Designing a nanobody against a Bradyrhizobium sensor histidine kinase

Target, a sensor histidine kinase from Bradyrhizobium (possibly a single domain): MLTREMGHRVKNSLASVVAMLRIQAFGTHSTDAKRALEEAGSRVAAIAQVHDHLSQASQIGLIDVDVFLNDFCSRLQRVAGTNVLRCDADPIRLSADHAVPLGLLINELVSNAMKHAYPGRSGPIDISARDIDGCLHLSVSDQGVGLPDGFDIDQPRASLGFRMIKGMVQQLRGHLTVGSNKPTGTRVLFELPLLPSADGVAPAVALVTADRRALEVAR

Starting nanobody, numbered sequentially along the chain: QVQLVESGGGLVQAGGSLRLSCAASGIDISDYDLGWYRQAPGKERELVAGIKSYNGSTYYADSVKGRFTISRDNAKNTVYLQMNSLKPEDTAVYYCAAEGFSRDNKYYWGQGTQVTVSS

The predicted pose of the binder on its target:
Amino acid sequence: MLTREMGHRVKNSLASVVAMLRIQAFGTHSTDAKRALEEAGSRVAAIAQVHDHLSQASQIGLIDVDVFLNDFCSRLQRVAGTNVLRCDADPIRLSADHAVPLGLLINELVSNAMKHAYPGRSGPIDISARDIDGCLHLSVSDQGVGLPDGFDIDQPRASLGFRMIKGMVQQLRGHLTVGSNKPTGTRVLFELPLLPSADGVAPAVALVTADRRALEVAR
Amino acid sequence: QVQLVESGGGLVQAGGSLRLSCAASGIDISDYDLGWYRQAPGKERELVAGIKSYNGSTYYADSVKGRFTISRDNAKNTVYLQMNSLKPEDTAVYYCAAEGFSRDNKYYWGQGTQVTVSS
Repeated sequence: MLTREMGHRVKNSLASVVAMLRIQAFGTHSTDAKRALEEAGSRVAAIAQVHDHLSQASQIGLIDVDVFLNDFCSRLQRVAGTNVLRCDADPIRLSADHAVPLGLLINELVSNAMKHAYPGRSGPIDISARDIDGCLHLSVSDQGVGLPDGFDIDQPRASLGFRMIKGMVQQLRGHLTVGSNKPTGTRVLFELPLLPSADGVAPAVALVTADRRALEVAR
Repeated sequence: QVQLVESGGGLVQAGGSLRLSCAASGIDISDYDLGWYRQAPGKERELVAGIKSYNGSTYYADSVKGRFTISRDNAKNTVYLQMNSLKPEDTAVYYCAAEGFSRDNKYYWGQGTQVTVSS
């Protein structure tokens, strides 16, 4: 009761913040400043959407990943331009404590695909959530240009989006794998145990190059 | 422990068809990217067809597109390759593969099955 009413009030306040950021971005002349304001607005909108979902949840303390992801994709599709978002999720329940960091993680991963996958054009972005052996497998994949040569997920970066991805993976106690999609593109997999990790240590992020590894194993 | 066992290879005349099967044990194939590869004498092993674990979508090498079809039956833990309109250049040993896109990054290969297409 109180948690649901607080969720509605938080959502409304955050919607006002999103509106203010949009007005500021409209009036801003610097391309870099306008982009930063739009990114901030997207992140606040993601948090507002999480709280809206929590206020409407049928069970206190849980989120329904399939409902959450589909709502999230519908919002992103309305603002994404010509990229086609395709979302598919198993019926998975997660602790509500995971909802905000998961929503922000999805926002950043999809935003990266929209910005980088299809320079000068548009294409499909596939978002899936699977329950595999008691583990959430959240995947964001495109069929675009792929990762640049020499890409290193562990290399320090100044961007707020990259720092947020690493922080959310750590906070969730999950694992992020980044690699090539076949025949072309980028594939990002976030893995989260649906039961607490036995060692309690936050896992590392890894890079996977599937095509070359398949040939090496055959020897 | 993990085994991939191919079957269905053999000798066939050009224009004919074969269906390869790959029975898996020790893993659940629905968790893996699945592929068929082939290696002709004196050539490098090449990808023929695959299924992506995250959404079940399929992809094919250009040389077989329209002639070959990859499929899976998760209940039987088996992946298939239907090969139609076979050509002599399809002659090779065909290998089934299960490839992890995960933190474990595991790869499994079968022993291979010979396909020979005569003129």

All structures and outcomes here come from computational prediction, not from measurement.

1. Asp33→Gln, in the nanobody's CDR1, was predicted to impair binding. Asp33 had formed a salt bridge with Arg187, on a strand of the target, and the candidate could not be placed with confidence. Glutamine can hydrogen-bond but is uncharged, so the arginine probably needed a negative partner here.

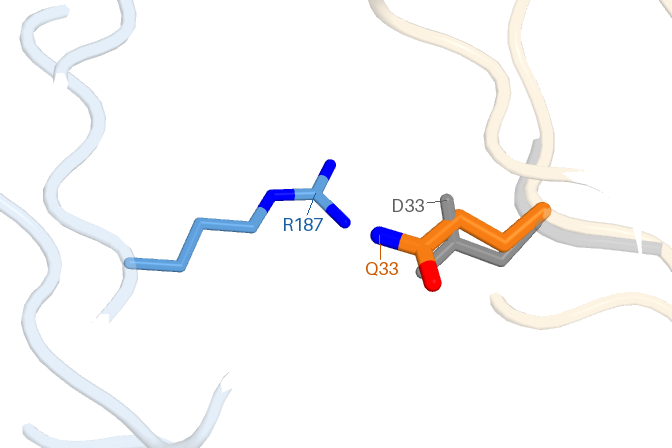
Asp33→Gln overlaid on the earlier pose near target Arg187, with the old side chain gray, the new one orange and the target's residues blue. These views use one predicted model apiece and draw its polar contacts as dashes; the text goes by what most predictions agree on, which may be fewer bonds.

2. With Asn105→Tyr in CDR3, predicted affinity fell. Asn105 had only grazed target Val208, and no reliable pose emerged for the tyrosine. So light a contact does not explain the result, and the starting design remained the running best.

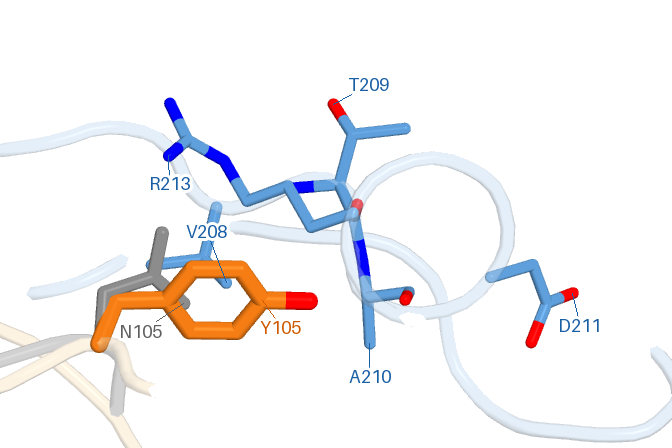
Asn105→Tyr overlaid on the earlier pose, near target Val208, Ala210 and Arg213.

3. Lys52→Tyr, in CDR2, was predicted to be harmful. The lysine had lain against target Lys182, in a loop, and hydrogen-bonded to its backbone. The candidate's placement was uncertain, but a rigid aromatic ring may have been too bulky for this spot.

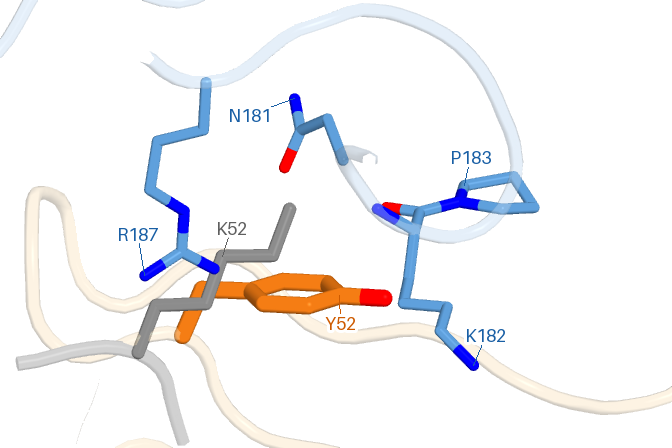
Lys52→Tyr with target Asn181, Lys182, Pro183 and Arg187.

4. Glu99→Gln, in CDR3, gave a predicted loss. Glu99 had made a salt bridge with target Lys182, and the model found no dependable pose for the mutant. Glutamine has nearly the same shape as glutamate, which points to the charge as the feature that mattered.

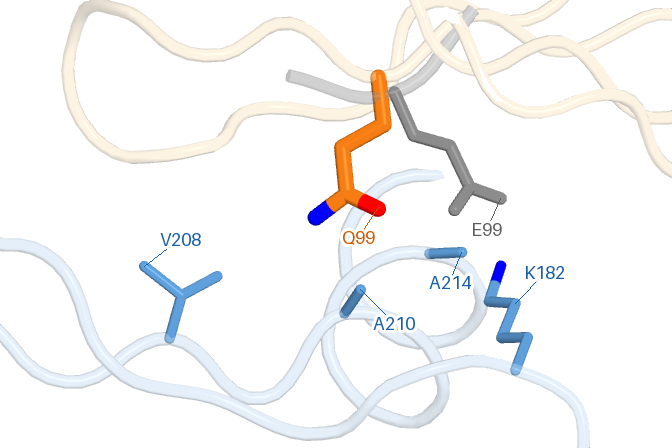
Glu99→Gln overlaid on the earlier pose, near target Lys182, Val208 and Ala210.

5. Glu99→Trp and Asn105→Gly, both in CDR3, were together predicted to diminish binding. They removed the acid that paired with target Lys182 and the side chain that brushed target Val208, leaving the pose unresolved. The missing charge would fit candidate 4, although the two mutations' effects could not be separated.

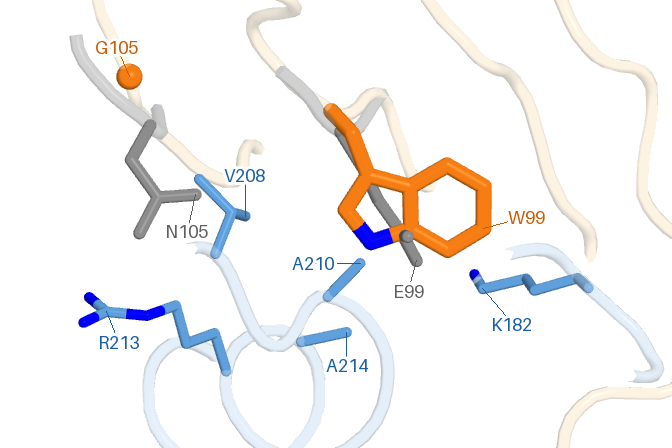
Glu99→Trp and Asn105→Gly overlaid on the earlier pose, near target Lys182, Val208 and Arg213.

6. Predicted affinity fell with Arg103→Lys in CDR3. Arg103 had rested against target His175 and Glu191, with a backbone hydrogen bond to the latter. Lysine kept the positive charge yet yielded no trustworthy pose, suggesting that arginine's broad, flat guanidinium group suited these strands better.

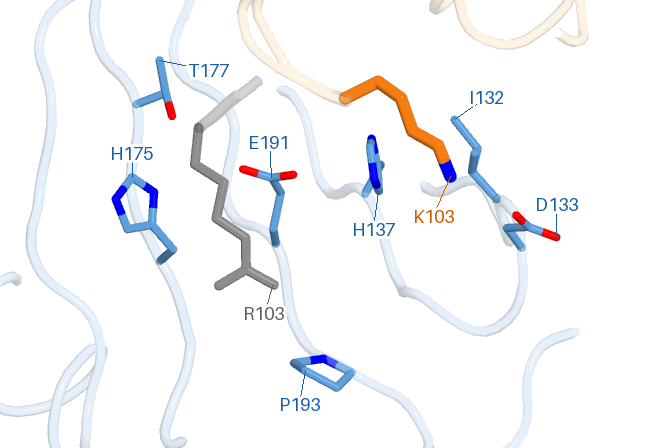
Arg103→Lys overlaid on the earlier pose, near target His137, His175 and Glu191.

7. Asp31→Asn, in CDR1, was predicted to improve binding. Both side chains packed against target Ile132, so the contacts alone did not account for the difference. A neutral amide may have been more comfortable than an acid beside that hydrophobic residue and the target's negatively charged Asp133. This candidate became the running best.

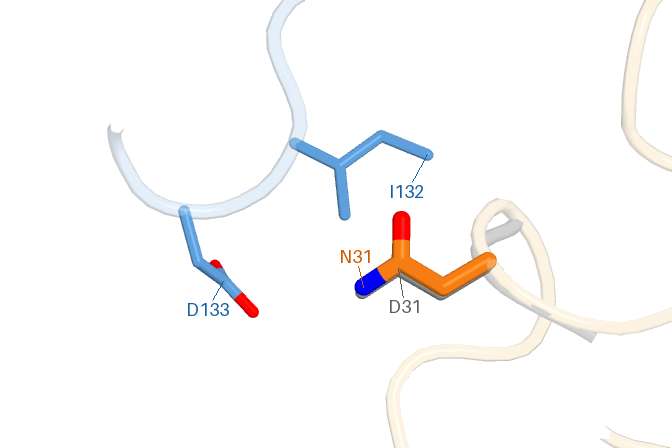
Asp31→Asn with target Ile132 and Asp133.

8. Tyr59→Gln in CDR2, combined with Tyr107→Trp in CDR3, brought a large predicted loss. In the running best, Tyr59 had leaned on target Lys182 and Pro183, and Tyr107 on target Arg213 and Glu216. The candidate had no convincing pose. Either losing a ring against the proline or enlarging the ring at 107 could have been responsible.

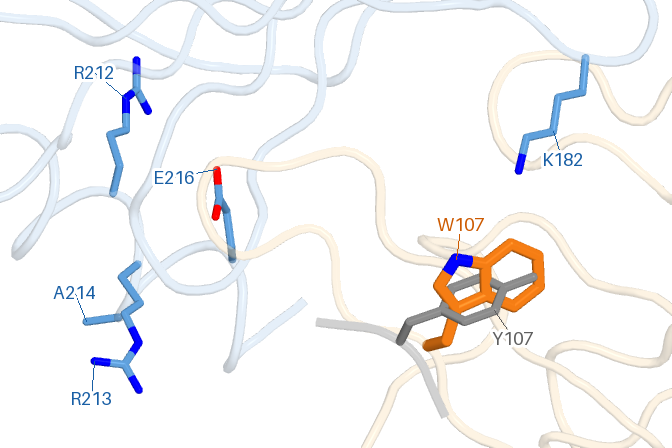
Tyr107→Trp with target Lys182, Arg212, Arg213, Ala214 and Glu216.

9. Lys52→Asp was predicted to impair binding severely. Lys52 had hydrogen-bonded to the backbone of target Lys182, and a short acid could hardly reproduce that bond. With the candidate's position unsettled, however, nothing showed what the aspartate did instead, and the cause remained unclear.

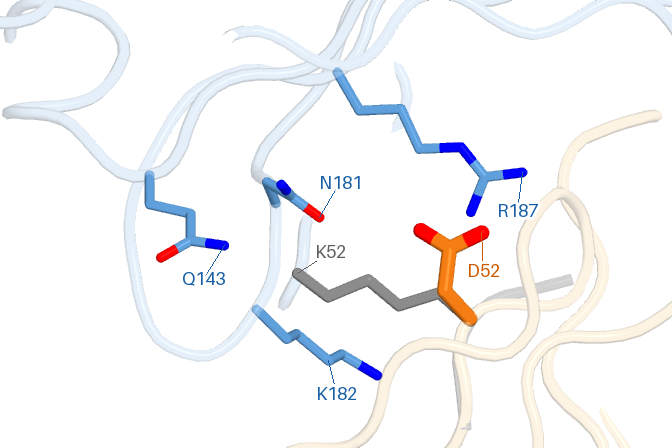
Lys52→Asp overlaid on the earlier pose, near target Asn181, Lys182 and Arg187.

10. Ser57→Asn, in CDR2, was predicted to be harmful. Ser57 had no lasting contact with the target, and the asparagine made only a glancing one with target Arg86. Meanwhile, the nanobody's Tyr107 moved its packing from target Arg213 to Arg212. These small shifts offered no clear explanation, and candidate 7 stayed the running best.

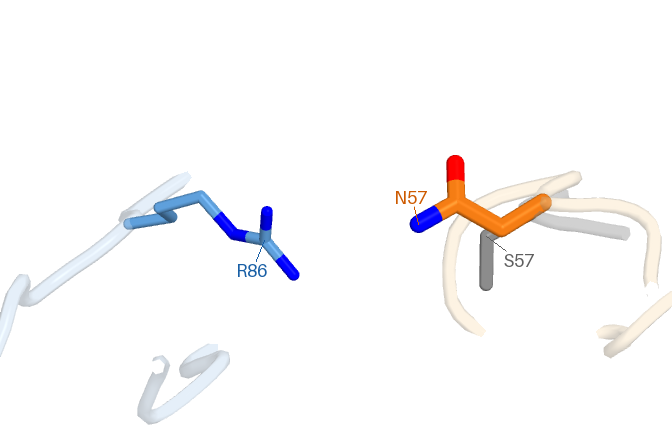
Ser57→Asn with target Arg86.

11. With Phe101→Asp and Arg103→Thr in CDR3, predicted affinity fell sharply. Phe101 had covered a broad patch of the target: Thr177, Val178, Gly179, Arg187, Leu189 and Val208. Arg103 had packed on target His175 and made its backbone bond to Glu191. No reliable pose remained. Putting a charge on a largely nonpolar patch was probably costly, but candidate 6 suggested that losing the arginine could also have contributed.

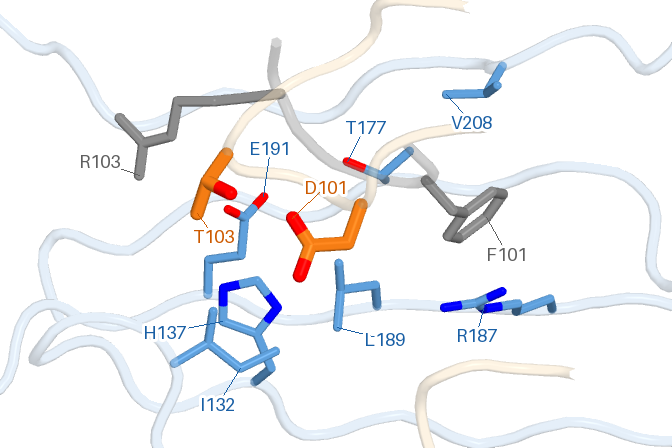
Phe101→Asp and Arg103→Thr overlaid on the earlier pose, near target Thr177, Arg187, Leu189 and Glu191.

12. Tyr59→Lys with Phe101→Met was predicted to diminish binding greatly. The pair took one ring off target Lys182 and Pro183 and another off the patch around target Leu189, and the complex could not be modelled confidently. The new lysine might have repelled target Lys182, while flexible methionine might have covered the patch less well than a flat ring. Neither mutation was tested alone.

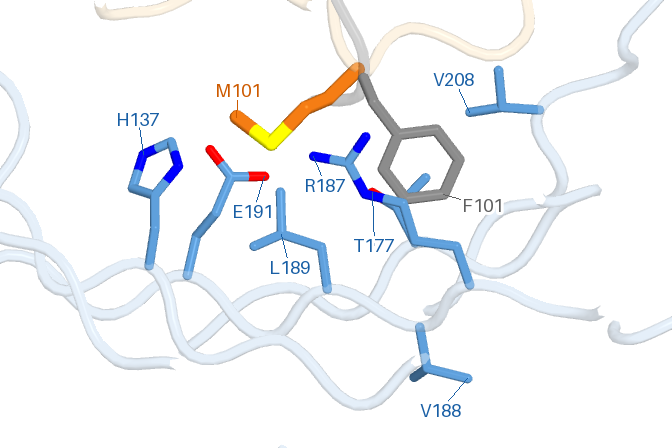
Phe101→Met overlaid on the earlier pose, near target Thr177, Arg187, Leu189 and Val208.

13. Lys52→Ser and Ser53→Leu, neighbors in CDR2, gave a predicted gain. Ser52 gave up the lysine's bond to the target Lys182 backbone and took over Ser53's hydrogen bond to target Arg187, while Leu53 lightly touched target Arg130 and Arg187. The nanobody's Tyr54 gained packing on target His137 and Leu189 and a hydrogen bond to His137, but lost its packing on Ser141 and its backbone bond to Ser128. Framework Tyr37 lost a hydrogen bond to target Lys182. The loop seemed to have resettled, and both mutations passed into the running best with the credit shared.

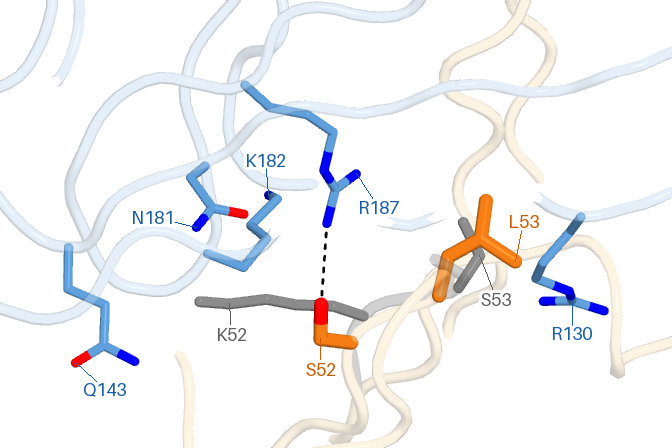
Lys52→Ser and Ser53→Leu with target Arg130, Asn181, Lys182 and Arg187.

14. Ser30→Tyr in CDR1 and Ser102→Phe in CDR3 were together predicted to be very harmful. Ser30 had skimmed target Arg130, and Ser102 had skimmed target His137, Thr177, Leu189 and Glu191. The candidate's pose was uncertain. A light contact need not mean spare room, and one or both rings may have crowded the target's strands.

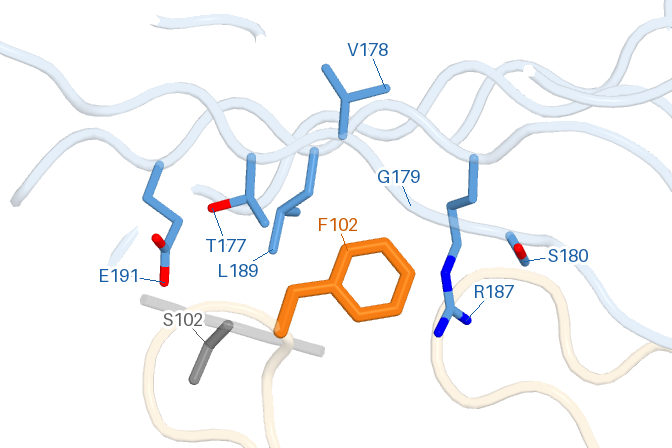
Ser102→Phe with target Thr177, Gly179, Arg187, Leu189 and Glu191.

15. Ser52→Asp was predicted to boost binding strongly, and the candidate became the running best. The serine's hydrogen bond to target Arg187 became a salt bridge. Elsewhere in the nanobody, Asn31 gained a hydrogen bond to target Asp133, Tyr37 recovered its bond to target Lys182, and Leu53 packed against target Ile132. Candidate 9 had carried the same aspartate and differed only in having serine at 53. The acid's benefit therefore appeared to depend on Leu53, which perhaps held the loop where Asp52 could reach the arginine.

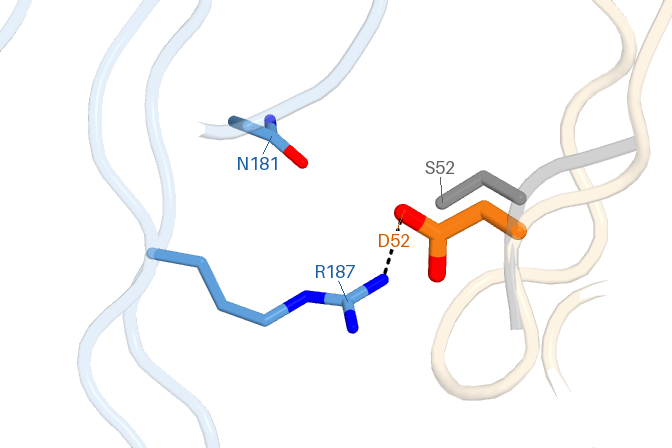
Ser52→Asp with target Asn181 and Arg187.

16. Predicted affinity fell steeply with Asp52→Thr. The salt bridge to target Arg187 gave way to a faint contact with target Lys182. The nanobody's Tyr37 lost its bond to that lysine, and Leu53 lost both its backbone bond to target Arg130 and its packing on Ile132. Neutral, branched threonine apparently could not anchor the loop as the acid had.

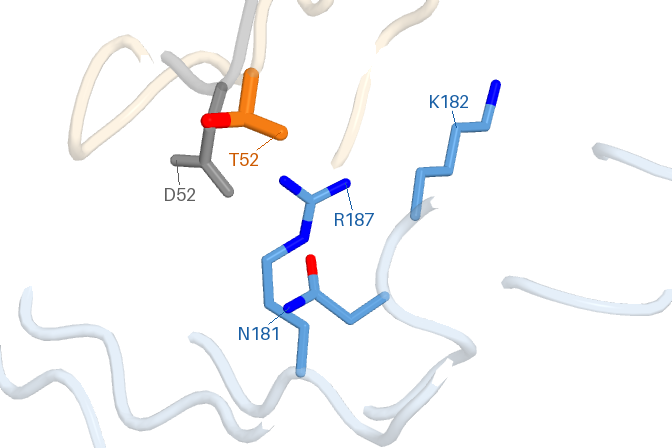
Asp52→Thr with target Asn181, Lys182 and Arg187.

The best design overall was candidate 15, carrying Asp31→Asn, Lys52→Asp and Ser53→Leu. It had a confidently modelled interface and was predicted to bind far better than the starting nanobody.

Final sequence: QVQLVESGGGLVQAGGSLRLSCAASGIDISNYDLGWYRQAPGKERELVAGIDLYNGSTYYADSVKGRFTISRDNAKNTVYLQMNSLKPEDTAVYYCAAEGFSRDNKYYWGQGTQVTVSS

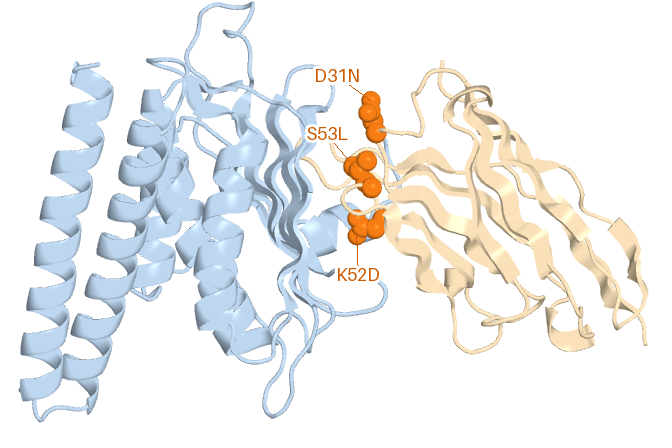
The whole final complex, with the target pale blue, the nanobody pale orange and the side chains that differ from the start as orange spheres.

Against this target, the predictions favored acidic partners for two basic residues. Target Arg187 paired with the nanobody's Asp33 and Asp52, and target Lys182 paired with Glu99, supported by a hydrogen bond from Tyr37. Asp52 was favored only with Leu53 beside it. Near target Ile132 and Asp133, neutral asparagine was preferred to aspartate at position 31.

Around those charges, the modelled interface relied on broad side chains: Phe101 over target Thr177, Gly179, Arg187 and Leu189, Tyr54 against target Arg130, His137 and Ser139, and Tyr59 on target Lys182 and Pro183. The evidence for these rings was less direct, since Tyr54 was never mutated and the other two changed only in double mutants. Arginine was preferred to lysine at 103, against target His175 and Glu191, while Asn105 and Tyr107 rested on the target helix at Arg213 and Ala214.

The predictions argued against neutralizing any of the three salt-bridging acids, and against adding aromatic bulk at 52, at 105, or at 30 and 102 together. They also showed why a mutation should be judged with its neighbors: the same aspartate accompanied a large predicted loss in one version of CDR2 and a large predicted gain in another.